Mutating a nanobody against a Saccharopolyspora DUF2188 protein

The target was a DUF2188 domain-containing protein from Saccharopolyspora.

Target sequence: MFEPVARWFAGVSDWHPLALYEIVLERNGPKWQVTYLMHGEQHARIGFESEADARRDVEYLMSRGPAGEQWHEAYPDR

Starting nanobody, numbered sequentially along the chain: QVQLVESGGGSVQAGGSLRLSCAASGYISSLFAVGWFRQAPGKEREGVAALLVYSGSGYYADSVKGRFTVSLDNAKNTVYLQMNSLKPEDTALYYCAATSSRDVDGLDSDGYDYWGQGTQVTVSA

Modelled complex:
């Protein structure tokens, strides 16, 4: 079973304070996965063989995320 | 529908290099991931490298990290696998595979929808 390790969100505004974009990093034993959500729905999910590879993808996604938005790290959901 | 054709296989001595090509008949930009897989006689097929099309980033099995590089040429609609410092244990039939699914485990063959016919790589001691 995959367990959350880290979570990031973006697209929160003063007018509409709901996160529009979310990245979830999860682990199940030796397996890692990154899930990218748009408006609360899964847009993509990619499995990796290591934490390093998964986090490299997270960094890419955050660097190329929605124009003008900042990503904020949240506590793991547990 | 995407058709994949591998090329560039051959025989080489240990320490040598080869570059495999995977030419796609459809638009490679419509794909999510392109993977390289290999199967040696008597062994299970294994993931070698994967390329995420949106980032152009490559991901590798531990056995080939530092020796193999995957890359994308959008203009030629082709993915390459550069194989350096080849070892006899790299001998296998190499397959190119691709998927348009955005839910994939990059080195797991089950996530890939389109497959080439394979190209043989033989590395002698």
């Amino acid at each position: 079973m995959f367990e959350p390790v880290a979570r990031w969100f973006a697209g929160v505004s003063d007018w509409h304070p709901l996160a529009l974009y979310e990245i979830v990093l999860e682990r199940n034993g030796p397996k890692w996965q990154v899930t990218y959500l748009m408006h609360g729905e899964q847009h993509a999910r990619i499995g990796f063989e290591s934490e390093a590879d998964a986090r490299r993808d997270v960094e890419y996604l955050m660097s190329r995320g929605p124009a003008g938005e900042q990503w904020h790290e949240a506590y793991p959901d547990r | 529908q995407v058709q994949l054709v591998e090329s560039g296989g051959g025989s080489v001595q240990a320490g040598g290099s080869l570059r495999l090509s995977c030419a796609a008949s459809g638009y490679i930009s419509s794909l999510f991931a392109v993977g390289w897989f290999r199967q040696a006689p008597g062994k299970e097929r294994e993931g070698v490298a994967a390329l995420l099309v949106y980032s152009g980033s490559g991901y590798y099995a531990d056995s080939v990290k530092g020796r193999f590089t995957v890359s994308l040429d959008n203009a030629k609609n082709t993915v390459y696998l550069q194989m350096n410092s080849l070892k006899p244990e790299d001998t296998a039939l190499y397959y190119c595979a691709a998927t348009s699914s955005r839910d994939v485990d990059g080195l797991d063959s089950d996530g890939y929808d389109y497959w080439g016919q394979g190209t043989q790589v033989t590395v002698s001691a």

All structures and changes in binding described here were computed from modelled interfaces, and none was measured.

Round 1 tested D105S in the nanobody's CDR3. D105 formed a salt bridge with target K31 and lay against target G47, close to the like charge of target E49. The bottom line on D105S was poorer predicted binding. Serine only grazed G47, and although binder V104 gained contact with target I46, binder D103 lost its salt bridge to target R45. Losing two charge pairs probably outweighed any relief from repulsion.

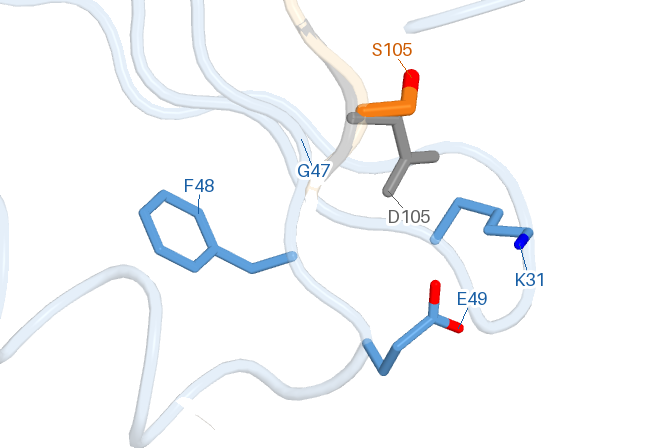
D105S near target K31, G47 and E49, with the old side chain gray, the new one orange and target residues blue. In every panel, a dashed line is a polar contact in that particular model; the text goes by what most predictions agree on, which may be fewer bonds.

Round 2 tried G106A in CDR3, where glycine made a backbone-to-backbone hydrogen bond with target G47. The predicted affinity conferred by G106A exceeded that of the starting design, and the mutation was kept. The backbone bond remained, while binder D105 switched its salt bridge from target K31 to R45 and left the vicinity of target E49. Alanine is less flexible than glycine and may have steadied the loop against the target's strand.

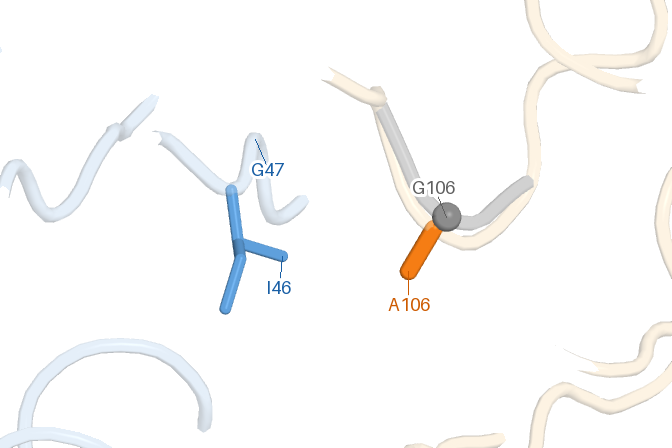
G106A beside target I46 and G47.

Round 3 applied D105S to the design carrying A106, in which D105 paired with target R45 and touched target G47. The variant's predicted affinity, set against the best design so far, came out behind. Serine still touched G47, but both acidic links to R45, from binder positions 103 and 105, were gone, as was the contact between binder L107 and target E49. Lost charge pairing was again the likely cost.

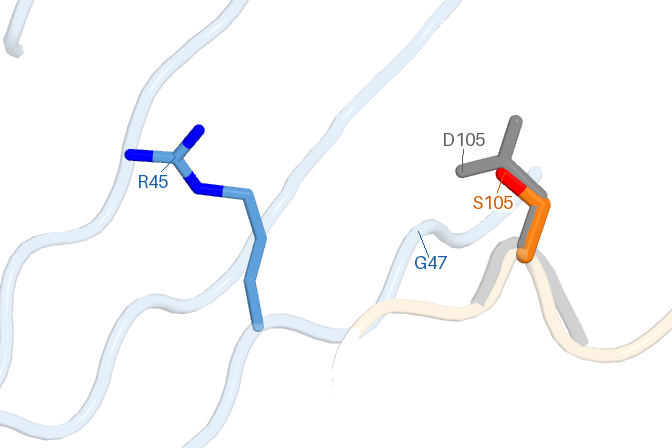
D105S with target R45 and G47.

Round 4 combined S57Y in CDR2 with D103T and D105S. S57 had brushed target R56, D103 had hydrogen-bonded to target Q42, and both aspartates had paired with target R45. Together the mutations left predicted binding about unchanged and were not kept. Y57 lay against target R56 and Y60, while binder Y59 lost contact with R56. T103 only skimmed Q42 and R45, and S105 stayed on target G47. The added aromatic contact may have offset the missing salt bridges.

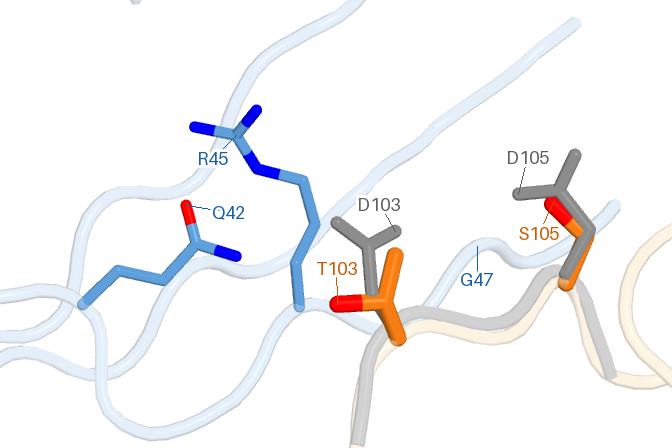
D103T and D105S near target Q42, R45 and G47.

Round 5 introduced S55G, Y59G and R102K. In CDR2, S55 had touched target Y60, and Y59 had rested on target F48, D53 and R56. In CDR3, R102 had lain along target H43 and A44, its backbone bonded to that of target R45. The bottom line was far poorer predicted binding. No reliable bound arrangement emerged, and the loss could not be assigned to any one mutation.

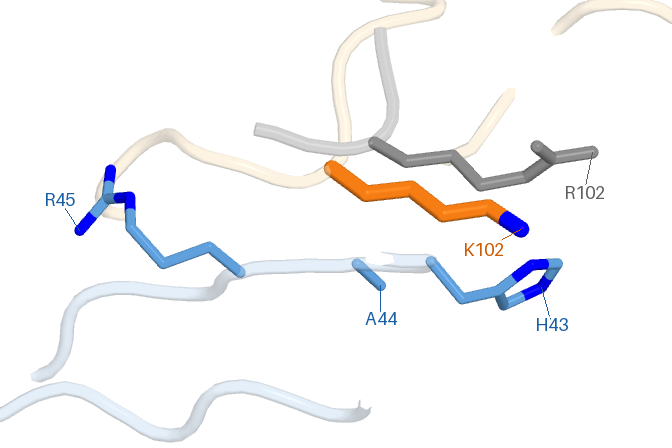
R102K overlaid on the earlier complex, by target H43, A44 and R45.

Round 6 tested Y59N alone, replacing the ring that met target F48, D53 and R56. The predicted affinity conferred by Y59N trailed far behind that of the best design so far, and the model could not place the nanobody with confidence. A small polar amide presumably could not replace a ring spanning the target's strand and helix.

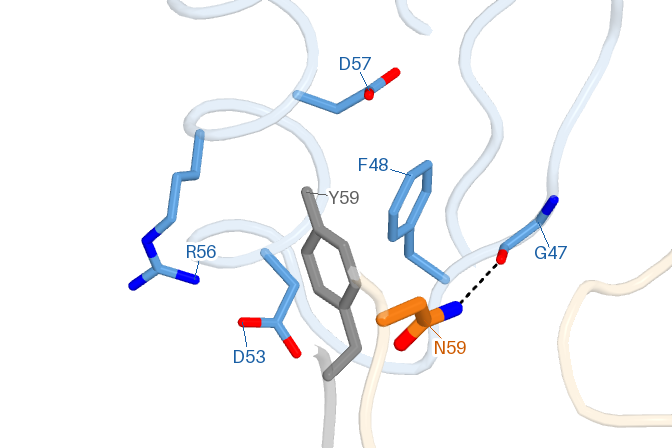
Y59N among target F48, D53, R56 and D57.

Round 7 combined Y54N, S55V and R102Y. In CDR2, Y54 had contacted target I46, Y60 and L61, with a hydrogen bond to target D57 and a backbone hydrogen bond to Y60. S55 had also touched Y60, and R102 had followed target H43 to R45. The variant's predicted affinity came out far behind, with no dependable binding geometry. Removing the well-connected Y54 was one plausible cause among three.

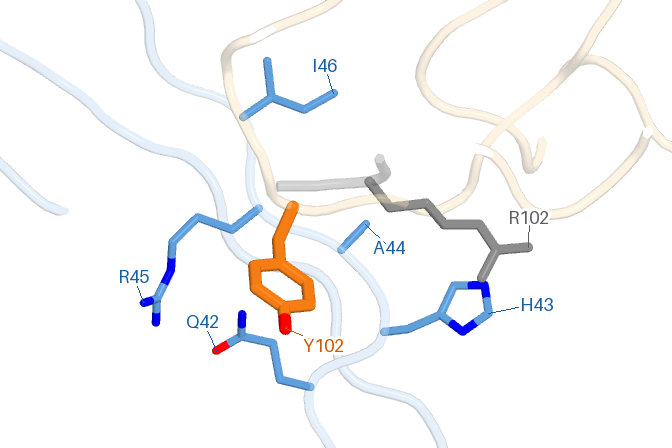
R102Y alongside target Q42 through I46.

Round 8 tried R102S, shortening the side chain that covered target H43 and A44. R102S greatly weakened predicted binding and left the nanobody's placement uncertain. Serine could in principle make the same backbone bond to target R45, so the long arginine side chain itself probably mattered.

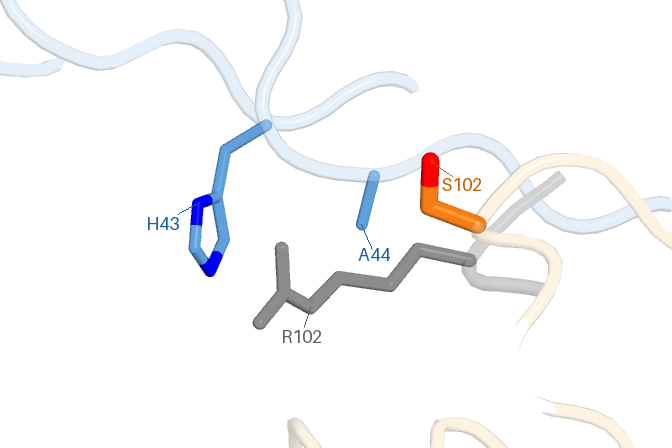
R102S near target H43 and A44.

Round 9 brought together Y59R, D103N and L107T. Y59 had met target F48, D53 and R56, D103 had engaged target Q42 and R45, and L107 in CDR3 had leaned on target E49. The bottom line was much poorer predicted binding, without a trustworthy model of the complex. Losing the Y59 ring might have been enough, as in round 6, though it was not isolated here.

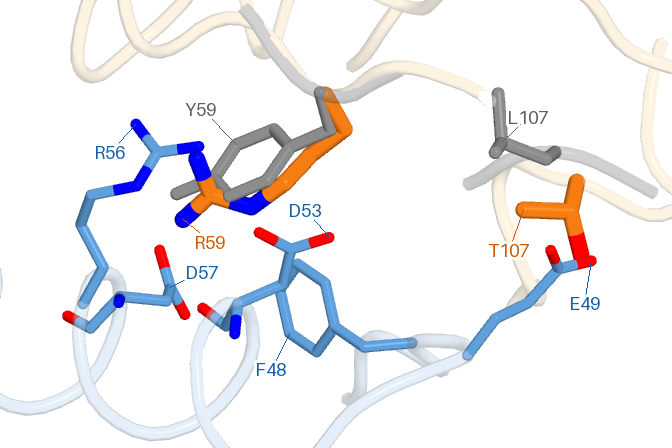
Y59R and L107T overlaid on the earlier complex, near target F48, E49, D53 and R56.

Round 10 tested Y54D, G58F and A106L. Y54 had sat among target I46, D57, Y60 and L61, while the backbones of G58 in CDR2 and A106 had bonded to target R56 and G47, respectively. The predicted affinity fell far short of that of the best design so far, and no convincing complex was found. An aspartate beside target D57 could have been repelled, or phenylalanine could have crowded the glycine site.

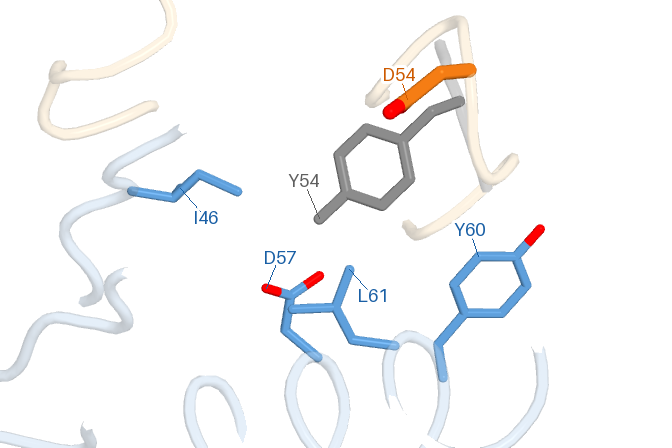
Y54D overlaid on the earlier complex, by target I46, D57, Y60 and L61.

Round 11 combined D103T, D105S and A106L. Both aspartates had formed salt bridges with target R45, D103 had also bonded to target Q42, and A106 had held target G47 through its backbone. The variant's predicted affinity came out ahead, and all three mutations were carried forward. L106 kept the backbone bond and settled against target I46 and F48. T103 bonded to Q42, S105 scarcely reached G47, and binder F32 in CDR1 lost contact with target A44. Burying leucine on a hydrophobic patch probably more than repaid the lost salt bridges, although A106L was never tested alone.

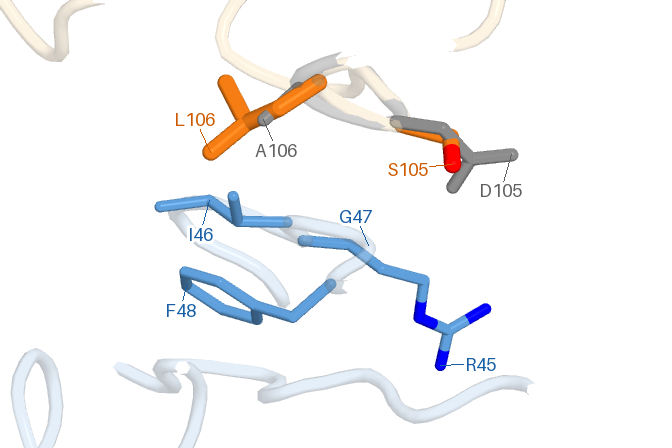
A106L and D105S along target R45, I46, G47 and F48.

Round 12 tried Y54F, V104I and S105D. Y54 had hydrogen-bonded to target D57 amid its ring contacts, V104 in CDR3 had made backbone bonds with target R45 and G47, and S105 had grazed G47. The mutations sharply weakened predicted binding, leaving no reliable placement. Since earlier designs had accommodated D105, the missing tyrosine hydroxyl or the bulkier isoleucine seemed likelier causes.

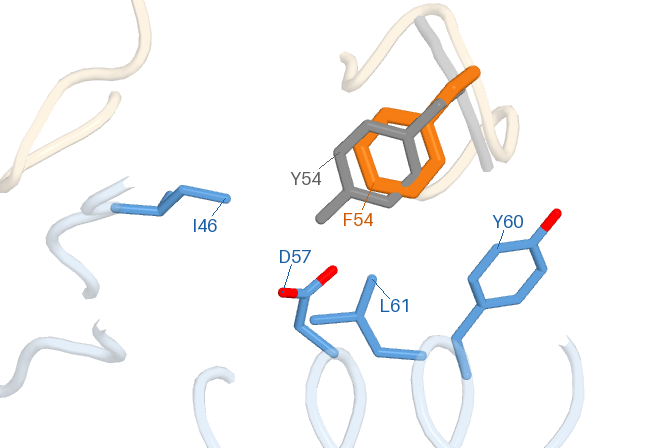
Y54F overlaid on the earlier complex, near target I46, D57, Y60 and L61.

Round 13 tested L52R in CDR2, where leucine lay on target I46 and F48. The bottom line on L52R was far poorer predicted binding. Arginine gave up F48, touched target I46 and Y60, and formed a salt bridge with target D57. Binder Y59 also bonded to D57 and S105 moved against target G47, but binder Y54 lost its I46 contact and both hydrogen bonds. The new charge pair apparently came at the expense of a better-fitting hydrophobic and hydrogen-bonded cluster.

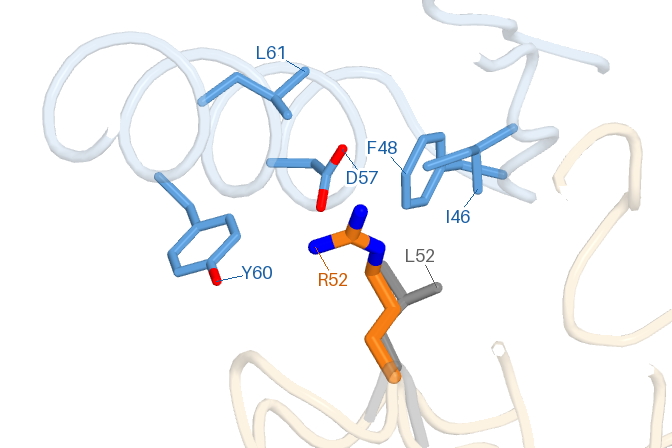
L52R among target I46, F48, D57 and Y60.

Round 14 tried L107R, replacing the leucine against target E49. The predicted affinity conferred by L107R lagged far behind that of the best design so far. The nanobody shifted on the target, and arginine lay against target W15 instead of pairing with E49. The long charged side chain may have fitted the original arrangement poorly.

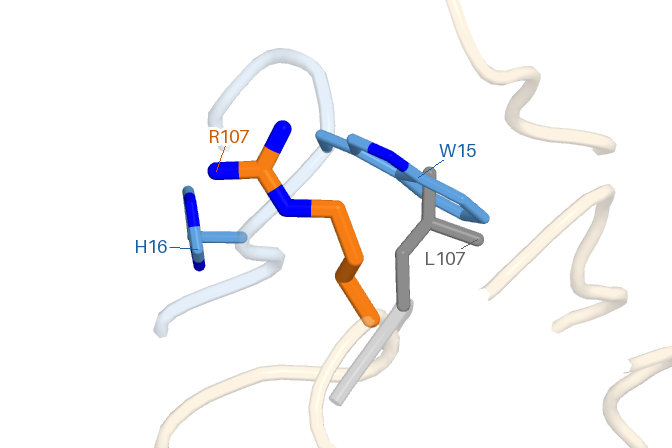
L107R near target W15 and H16, with the earlier binder overlaid on the new arrangement.

Round 15 tested Y59A, removing the ring from target F48, D53 and R56. The variant's predicted affinity, set against the best design so far, came out behind. Alanine retained only a glancing contact with D53. As with asparagine, the missing ring was the likely cost, though the contacts did not explain why this loss was milder.

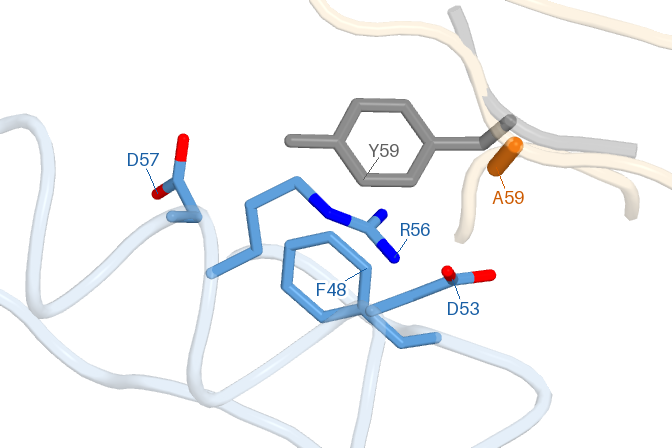
Y59A with target F48, D53, R56 and D57.

Round 16 introduced S55W, where serine touched target Y60. S55W severely weakened predicted binding, and no credible complex was obtained. Tryptophan was probably too large for this spot beside the target's helix.

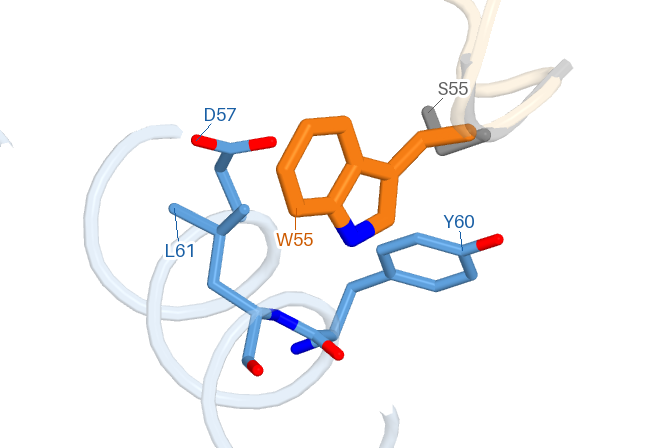
S55W overlaid on the earlier complex, by target D57, Y60 and L61.

Round 17 combined Y54E, S57T and L107A. Y54 had engaged target I46, D57, Y60 and L61, S57 had brushed target R56, and L107 had rested on target E49. The bottom line was far poorer predicted binding, with the nanobody's position unresolved. Trading the ring for an acid near D57 was a plausible cause, but the other mutations could have contributed.

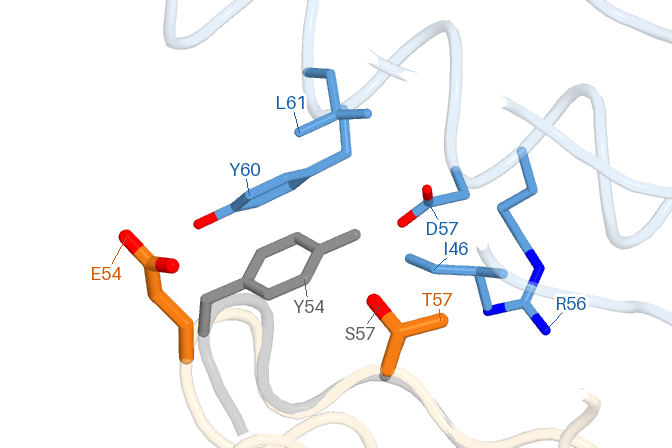
Y54E and S57T overlaid on the earlier complex, near target R56, D57, Y60 and L61.

Round 18 tested L107K, again replacing the leucine on target E49. The predicted affinity conferred by L107K trailed that of the best design so far. Lysine stayed against E49 but formed no salt bridge. Together with L107R, this suggested that leucine's nonpolar shape suited the site better than an opposite charge.

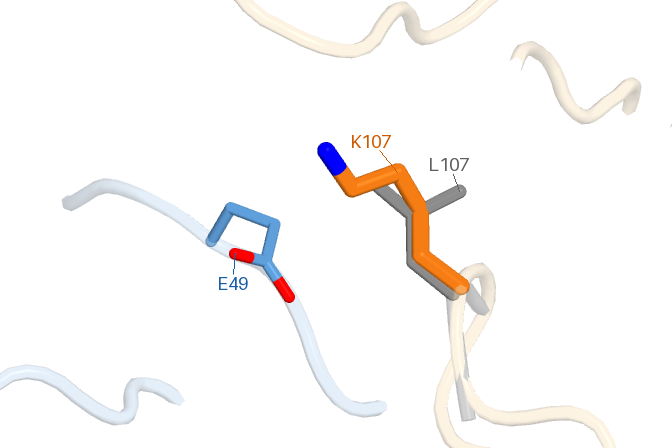
L107K beside target E49.

The best design overall came from round 11 and differed from the start by D103T, D105S and G106L. It had a confidently modelled interface and far better predicted binding than the starting nanobody.

Final sequence: QVQLVESGGGSVQAGGSLRLSCAASGYISSLFAVGWFRQAPGKEREGVAALLVYSGSGYYADSVKGRFTVSLDNAKNTVYLQMNSLKPEDTALYYCAATSSRTVSLLDSDGYDYWGQGTQVTVSA

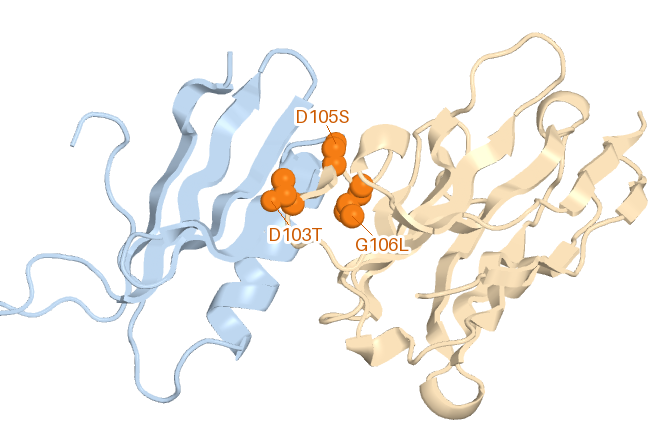
The final complex, with the target pale blue, the nanobody pale orange and the mutated side chains as orange spheres.

The predictions favored a binder that gripped both the target's strand from Q42 to F48 and its neighboring helix. Along the strand, binder R102, V104 and L106 supplied backbone hydrogen bonds to target R45 and G47, with a long arginine preferred to serine at 102 and a polar group at 103 reaching target Q42. Target I46 and F48 were best covered by hydrophobic side chains, here binder L52 and L106, with F32 also on I46. At the helix, the favored designs kept tyrosine at binder 59 against target D53 and R56, tyrosine at 54 against target D57, Y60 and L61, and small residues at 55 and 58, although 54 and 58 were changed only in combinations.

The predictions argued against shrinking binder Y59 or R102, putting tryptophan at 55, or placing positive charges at 52 and 107, even with target acids nearby. Removing binder D105 alone was unfavorable, yet the best design did without either salt bridge to target R45 and covered more of the hydrophobic patch at target I46 and F48.